Side-chain changes in a minibinder against a RimI-like acetylase

The target was a ribosomal protein S18 acetylase RimI-like enzyme from Actinomycetes.

Target sequence: MKIRPAVVADADALAEVHVLGWQAAYRGMMPQEYLDGLSVADRADGWRNWLTTIQPPQAILVLDPGVAGFVTVGADDEEPGVGRVYAIYVRPGSWGQGRGQALMAAGVRQLALPGLGFSEATLWVLEANVRARRFYEAAGWFADGGMLVDESRGFPLEEIRYRRRL

Starting binder sequence: SLREAVEALTDDELEELHAAVKAFYYAFFSPYERVKKRAEGGDGDAQELFAVMKRINDDMMRLYRELAPARRKRAREAEARGERR

Co-folded model of the target and the binder:
Amino acid sequence: MKIRPAVVADADALAEVHVLGWQAAYRGMMPQEYLDGLSVADRADGWRNWLTTIQPPQAILVLDPGVAGFVTVGADDEEPGVGRVYAIYVRPGSWGQGRGQALMAAGVRQLALPGLGFSEATLWVLEANVRARRFYEAAGWFADGGMLVDESRGFPLEEIRYRRRL
Amino acid sequence: SLREAVEALTDDELEELHAAVKAFYYAFFSPYERVKKRAEGGDGDAQELFAVMKRINDDMMRLYRELAPARRKRAREAEARGERR
């Protein structure tokens, strides 16, 4: 089990992990037709573009062999000097065995690199996703009171913000 | 204001209404997206239906924006008092 920076050739695998991760993690938390309609091909184009243009402090880290999971990190758009974990997913069927914890630790280490100037980091998680919230709490994150309703998909998603020191 | 009206709800009323709005979106998403696609494709009957469905969707979203923070605030207050144990 090894974590490495993603390369452009990982785009299709990243898209697959992303779509499968959403479909498994968010069953019962979003309309089923929305989840069933997610397109790996559309996601792969987005990943390919990001991997081609990515710049520090952004990083995409993958779990080998076979891209079993990923974590994406970078700057928090709204708070100077704050990092963010944008996404973390492990393939369904590869859950457990410390894979999520390893990816989170690698993402946090990436954000803590001395040259980036981040003192803390945030992440956003669906309020209804109790499993993910417990995972983040066990990894040293705490809910800081931040909350938003994401309306971008035609239905509301209530998200809450977690924070940790780096 | 809508915020004040939501804050006046009992805990049970707030939870019930929040759940009802979520259930609405779970049921409404599929027909909403199908009618929206037909309306965007130029179907005049679908355009009339979509206008009504969009107003309903927008008003439910406005309501949800007040329910979600109120619900979160009460959950934090209950944790501080130990009532959610």

The structures and effects on binding described here were computed rather than measured, and are best read as plausible estimates.

The first trial changed the binder's Ala68→Ile, in helix 3, and was predicted to weaken binding relative to the starting design. Alanine had rested against the target's Glu158, whereas with isoleucine the binder could not be placed reliably. A bulky, β-branched side chain may have fitted poorly there. The starting design remained the current lead.

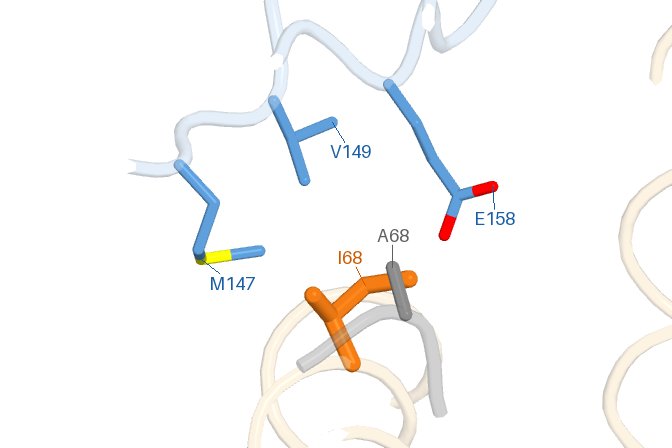
Ala68→Ile, with the old side chain in gray, the new one in orange, and target residues Met147, Val149 and Glu158 in blue. In every panel, a dashed line is a polar contact in that particular model; the text follows the consensus of the predictions, so the two can differ.

Ala68→Tyr, in the second trial, was predicted to be neutral and was not kept. Tyrosine retained the contact with the target's Glu158, reached Met147 and Val149, and hydrogen-bonded to Glu127. Meanwhile, the salt bridge to Glu127 passed from the binder's Arg71 to its Arg72. A large residue could therefore be accommodated, but the rearrangement may have offset its extra contacts.

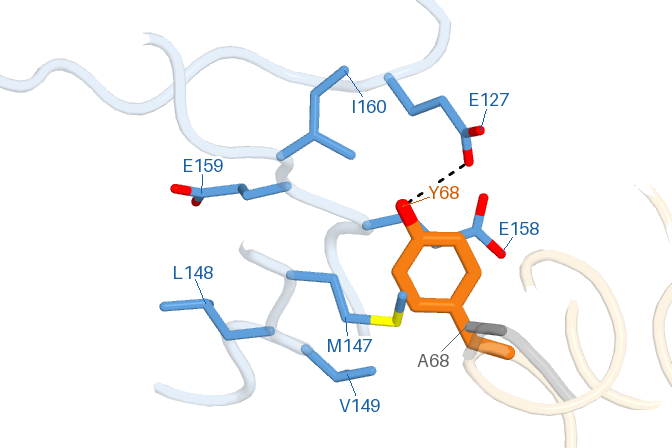
Ala68→Tyr among target residues including Glu127, Met147, Val149 and Glu158.

The third trial, Arg72→Leu in helix 3, left predicted binding about the same. Arginine had touched the target's Ile160 while lying near the like charge of its Arg133. Leucine removed that pairing and contacted both Met147 and Ile160, and the binder's Arg76 met the target's Gly145. These seemingly helpful contacts did not explain the lack of gain, and arginine stayed.

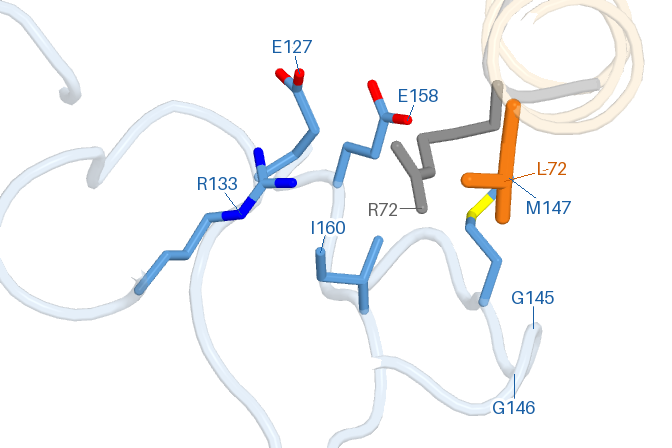
Arg72→Leu near target residues Arg133, Gly145, Met147 and Ile160.

In the fourth trial, Ser30→Gly in helix 2 was predicted to be beneficial. Serine had hydrogen-bonded to the target's Glu33, which glycine only grazed. Losing a hydrogen bond does not account for a gain, although glycine's small size or backbone freedom might have let neighboring residues settle better. Gly30 became part of the current lead.

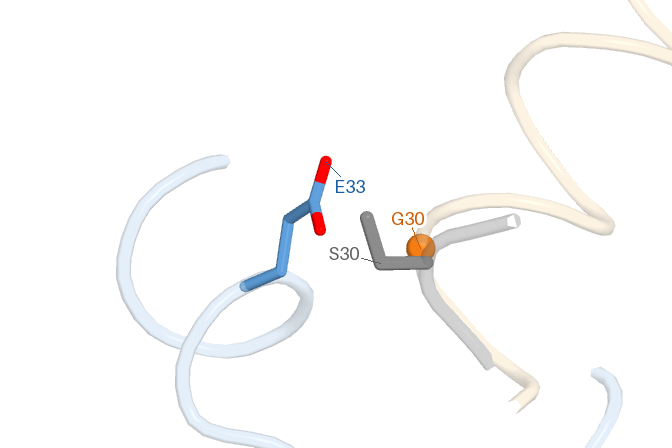
Ser30→Gly beside the target's Glu33.

The fifth trial made Phe29→Glu, also in helix 2, and predicted binding fell sharply. The phenyl ring had lain against the target's Pro31, Glu33, Tyr34 and Phe155, while the glutamate variant had no dependable bound arrangement. A carboxylate was probably costly to bury among nonpolar rings and beside another acid. Phenylalanine was retained.

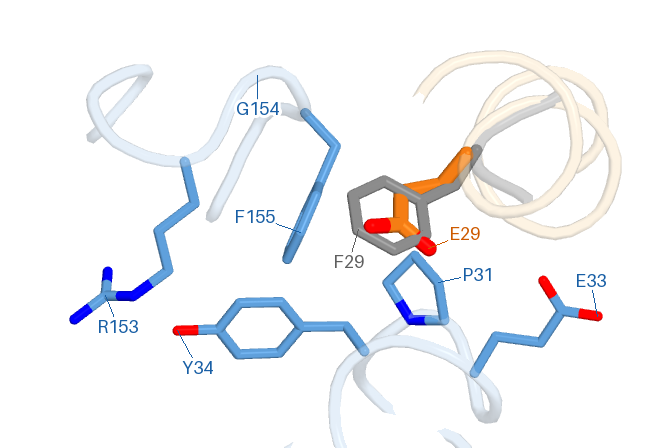
Phe29→Glu with target residues including Pro31, Glu33, Tyr34 and Phe155.

Tyr25→Leu, one helical turn earlier, was predicted to strengthen binding in the sixth trial. Tyrosine had contacted the target's Phe155 and Pro156, and leucine kept only Pro156. However, the binder's Tyr26 gave up backbone hydrogen bonds to the target's Gly28 and Met30, formed one to Pro156, and settled against Pro31 and Phe155. The smaller residue may thus have helped by making room for its neighbor. Leu25 was carried forward.

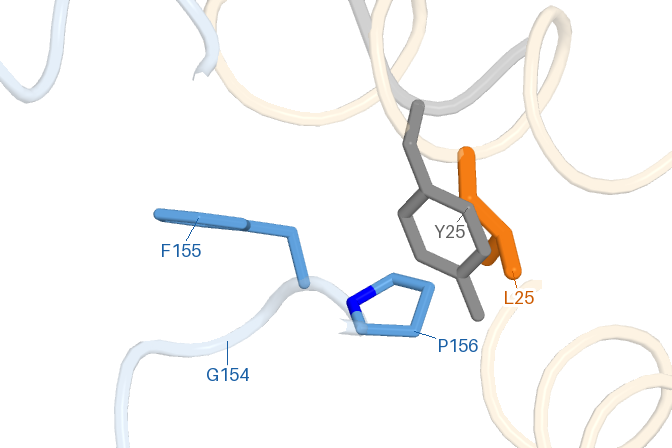
Tyr25→Leu beside target residues Gly154, Phe155 and Pro156.

The seventh trial, Arg65→His in helix 3, made little predicted difference. A salt bridge to the target's Glu151 became a hydrogen bond, histidine also touched the target's Val149, and the binder's Pro69 met Met147. The exchange appeared roughly even, and the current lead kept arginine.

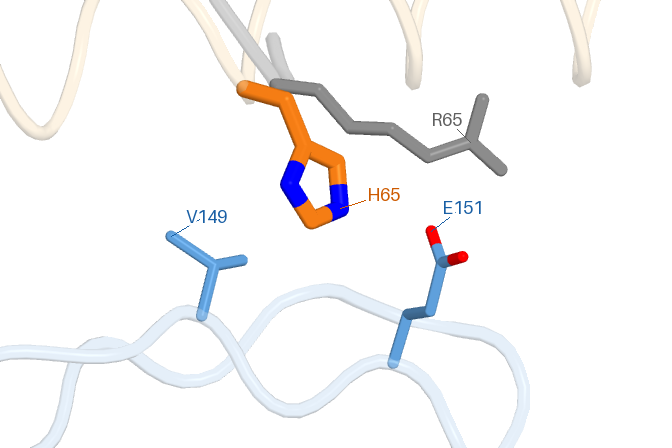
Arg65→His with target residues Val149 and Glu151.

Tyr64→Lys, the eighth trial, was predicted to be strongly deleterious. From helix 3, tyrosine had covered the target's Val149, Pro156 and Glu158 and hydrogen-bonded to the last. With lysine, no trustworthy complex emerged. A possible charge pair with Glu158 was apparently no substitute for a broad nonpolar surface, and the change was dropped.

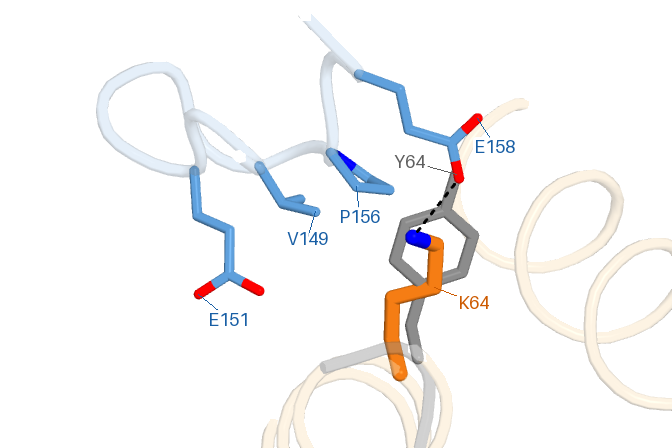
Tyr64→Lys facing target residues Val149, Glu151, Pro156 and Glu158.

The ninth trial introduced Phe29→Arg, which was predicted to weaken binding and was set aside. Arginine preserved contacts with the target's Tyr34, Gly154 and Phe155 and added a hydrogen bond to the backbone of Arg153, but lost Pro31. Its long chain and flat end may have partly imitated the ring, at the cost of bringing charge into a nonpolar site.

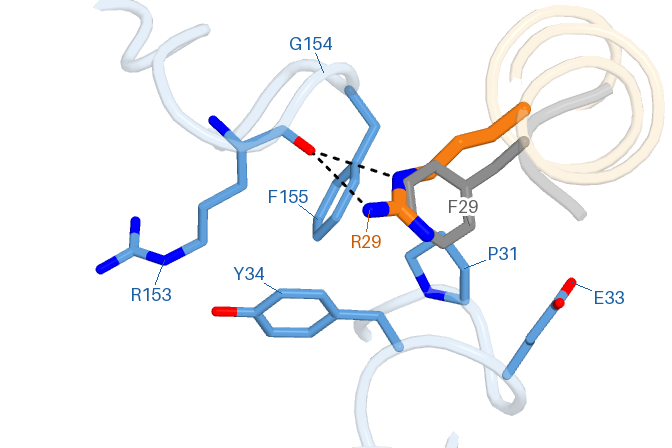
Phe29→Arg among target residues including Pro31, Tyr34, Arg153 and Phe155.

In the tenth trial, Ala68→Arg was predicted to be deleterious. Where alanine had touched only the target's Glu158, arginine formed salt bridges to Glu127 and Glu158 and contacted Val149. The contacts alone did not explain the loss, though desolvating and ordering a long charged side chain can cost more than its salt bridges return. Alanine stayed.

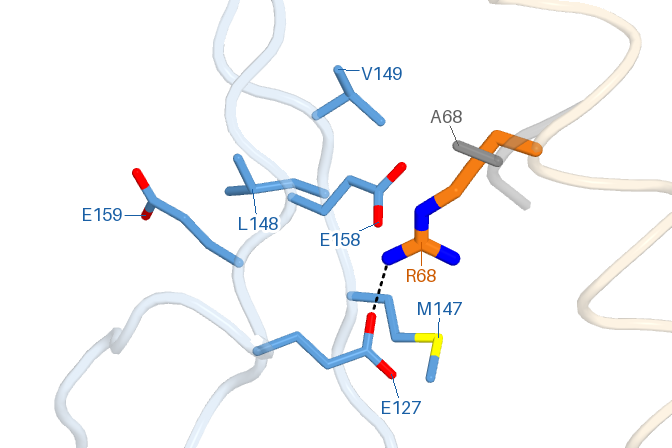
Ala68→Arg near target residues Glu127, Val149 and Glu158.

Phe29→Asp, the eleventh trial, greatly weakened predicted binding and was discarded. Aspartate still reached the target's Phe155 but lost Pro31, Tyr34 and Gly154, and new contacts along binder helix 3 did not compensate. As with glutamate, the likely problem was an acid replacing a ring in hydrophobic surroundings.

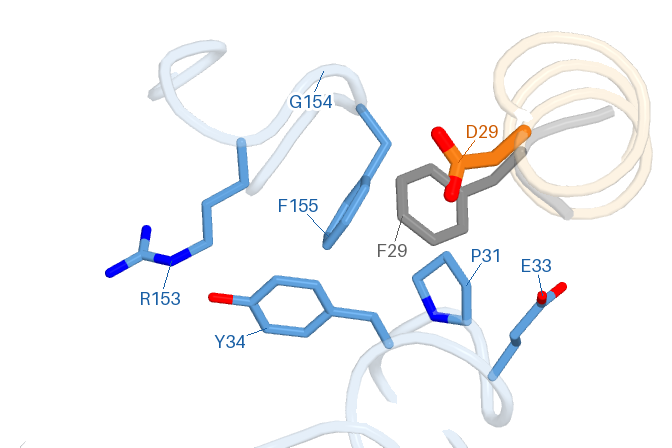
Phe29→Asp with target residues including Pro31, Tyr34, Gly154 and Phe155.

The twelfth trial, Tyr64→Phe, was predicted to be beneficial. Removing the hydroxyl ended its hydrogen bond to the target's Glu158, but the ring stayed against Val149, Pro156 and Glu158. The binder's Lys22 now formed a salt bridge with Glu158, its His18 pressed against that same residue, and its Arg71 paired with the target's Glu127. The hydroxyl may have kept Glu158 from better partners. Phe64 joined the current lead.

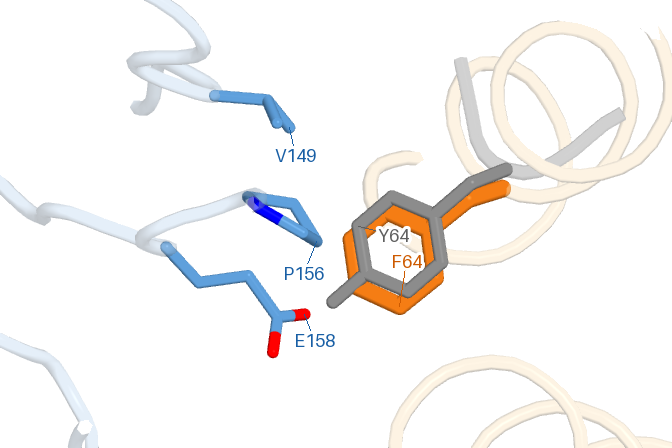
Tyr64→Phe against target residues Val149, Pro156 and Glu158.

With Arg72→Tyr in the thirteenth trial, predicted binding strengthened. In the current lead, arginine had paired with the target's Glu127 but also sat close to its Arg133. Tyrosine gave up both interactions, kept Met147 and Ile160, and extended to Gly145, while the binder's Pro69 gained contact with Met147. Since leucine had removed the charge without benefit, albeit in an earlier design, the ring's wider coverage probably mattered. Tyr72 was adopted.

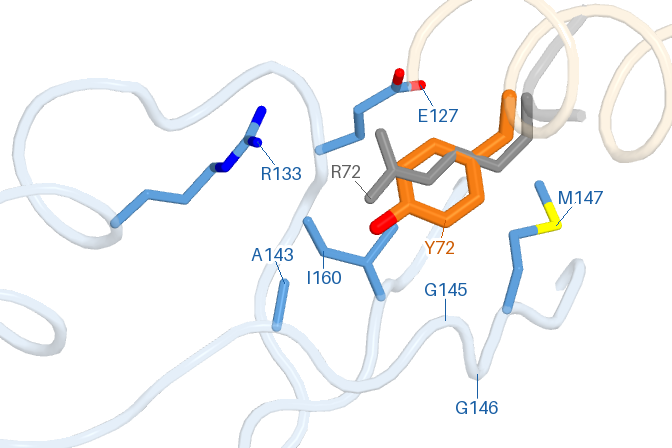
Arg72→Tyr among target residues including Arg133, Gly145, Met147 and Ile160.

The fourteenth trial made Leu25→Pro and was predicted to be highly deleterious. Both residues touched the target's Pro156, so the contacts offered no explanation. Proline lacks the backbone amide hydrogen that a helix uses, and it may have distorted helix 2 just ahead of the binder's Tyr26 and Phe29. Leucine was kept.

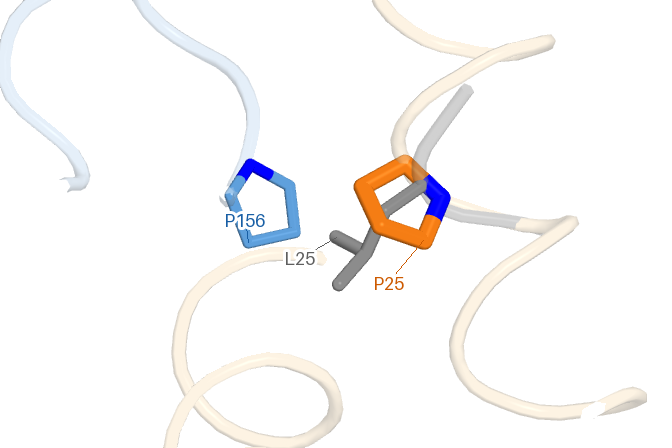
Leu25→Pro beside the target's Pro156.

Ala68→Met, in the fifteenth trial, was predicted to weaken binding severely. Methionine added the target's Met147 and Val149 to alanine's contact with Glu158, so lost contacts were not the cause. Crowding was possible, although the earlier tolerance of tyrosine argued against size alone. The current lead retained alanine.

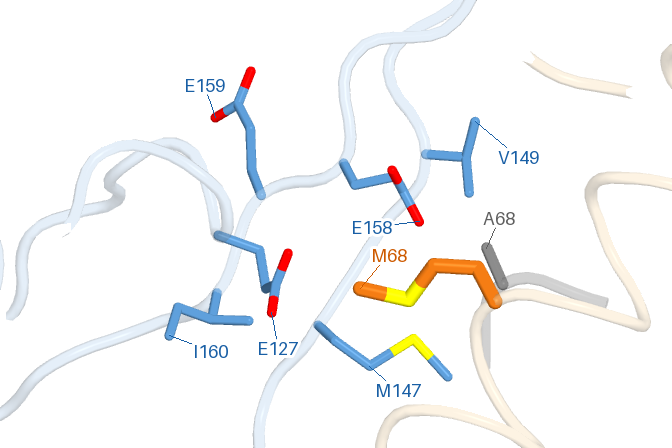
Ala68→Met near target residues Met147, Val149 and Glu158.

The sixteenth trial, Phe29→Tyr, was predicted to be neutral and was not carried forward. Both rings contacted the target's Pro31, Tyr34, Gly154 and Phe155. Taken with the charged replacements, this suggested that the site favored an aromatic ring and was indifferent to the hydroxyl.

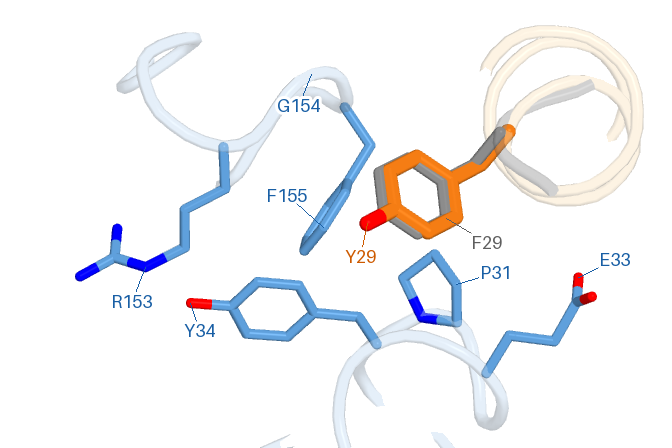
Phe29→Tyr with target residues including Pro31, Tyr34, Gly154 and Phe155.

Predicted binding scarcely moved with Phe64→Leu in the seventeenth trial. Leucine held on to the target's Pro156 but no longer reached Val149 or Glu158. Given the result with lysine, nonpolar contact with Pro156 seemed more important than aromaticity itself. Phenylalanine remained.

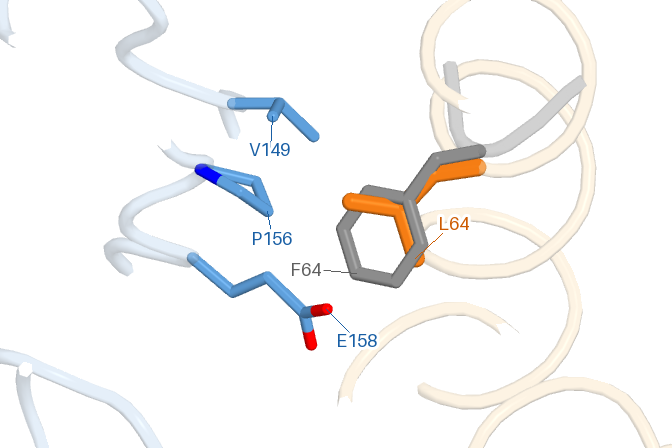
Phe64→Leu facing target residues Val149, Pro156 and Glu158.

The eighteenth trial changed the binder's Pro31→Asn, in helix 2, with a neutral predicted effect. Neither residue made a lasting contact with the target, which probably explained the indifference. The change was not kept.

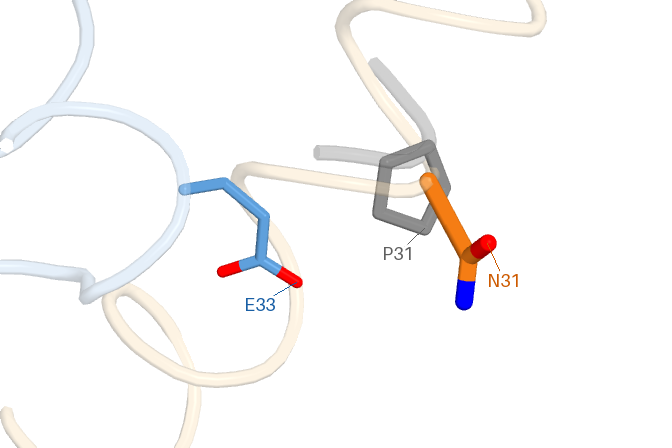
The binder's Pro31→Asn, shown with the target's Glu33.

The best design overall was the one from the thirteenth trial, combining Tyr25→Leu, Ser30→Gly, Tyr64→Phe and Arg72→Tyr. It was predicted to bind far better than the starting design, with a confidently modelled interface.

Final binder sequence: SLREAVEALTDDELEELHAAVKAFLYAFFGPYERVKKRAEGGDGDAQELFAVMKRINDDMMRLFRELAPARYKRAREAEARGERR

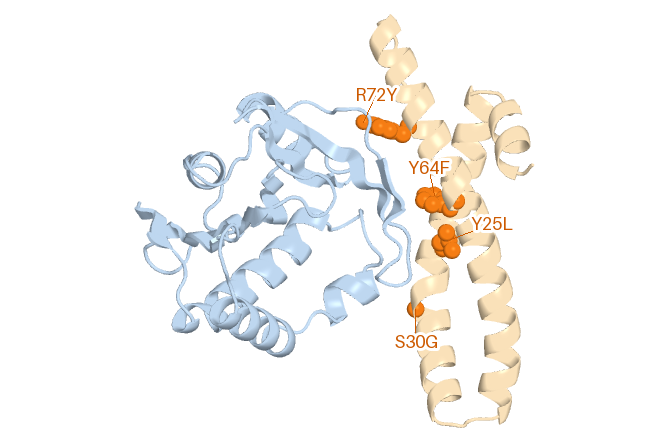
The whole final complex, with the target in pale blue, the binder in pale orange, and side chains that differ from the start as orange spheres.

The predictions favored a binder that laid nonpolar side chains from helices 2 and 3 over the target's loops and strands. Binder position 29 did best with an aromatic ring against the target's Pro31, Tyr34 and Phe155. Position 64 suited phenylalanine or leucine on the target's Pro156, and position 72 suited tyrosine across Gly145, Met147 and Ile160. Leucine was preferred at binder position 25, apparently letting Tyr26 bond to the backbone of the target's Pro156. Glycine was preferred to serine at position 30, and nothing tried surpassed alanine at position 68.

Around this core, the modelled binder met the target's acids with complementary groups: His18 and Lys22 at Glu158, Arg34 at Glu33, Arg65 at Glu151, and Arg71 at Glu127. Of these, only Arg65 was varied, and histidine served about as well. The predictions disfavored charge at binder position 29, lysine at 64, proline at 25, and isoleucine, arginine or methionine at 68, even where the replacement added contacts.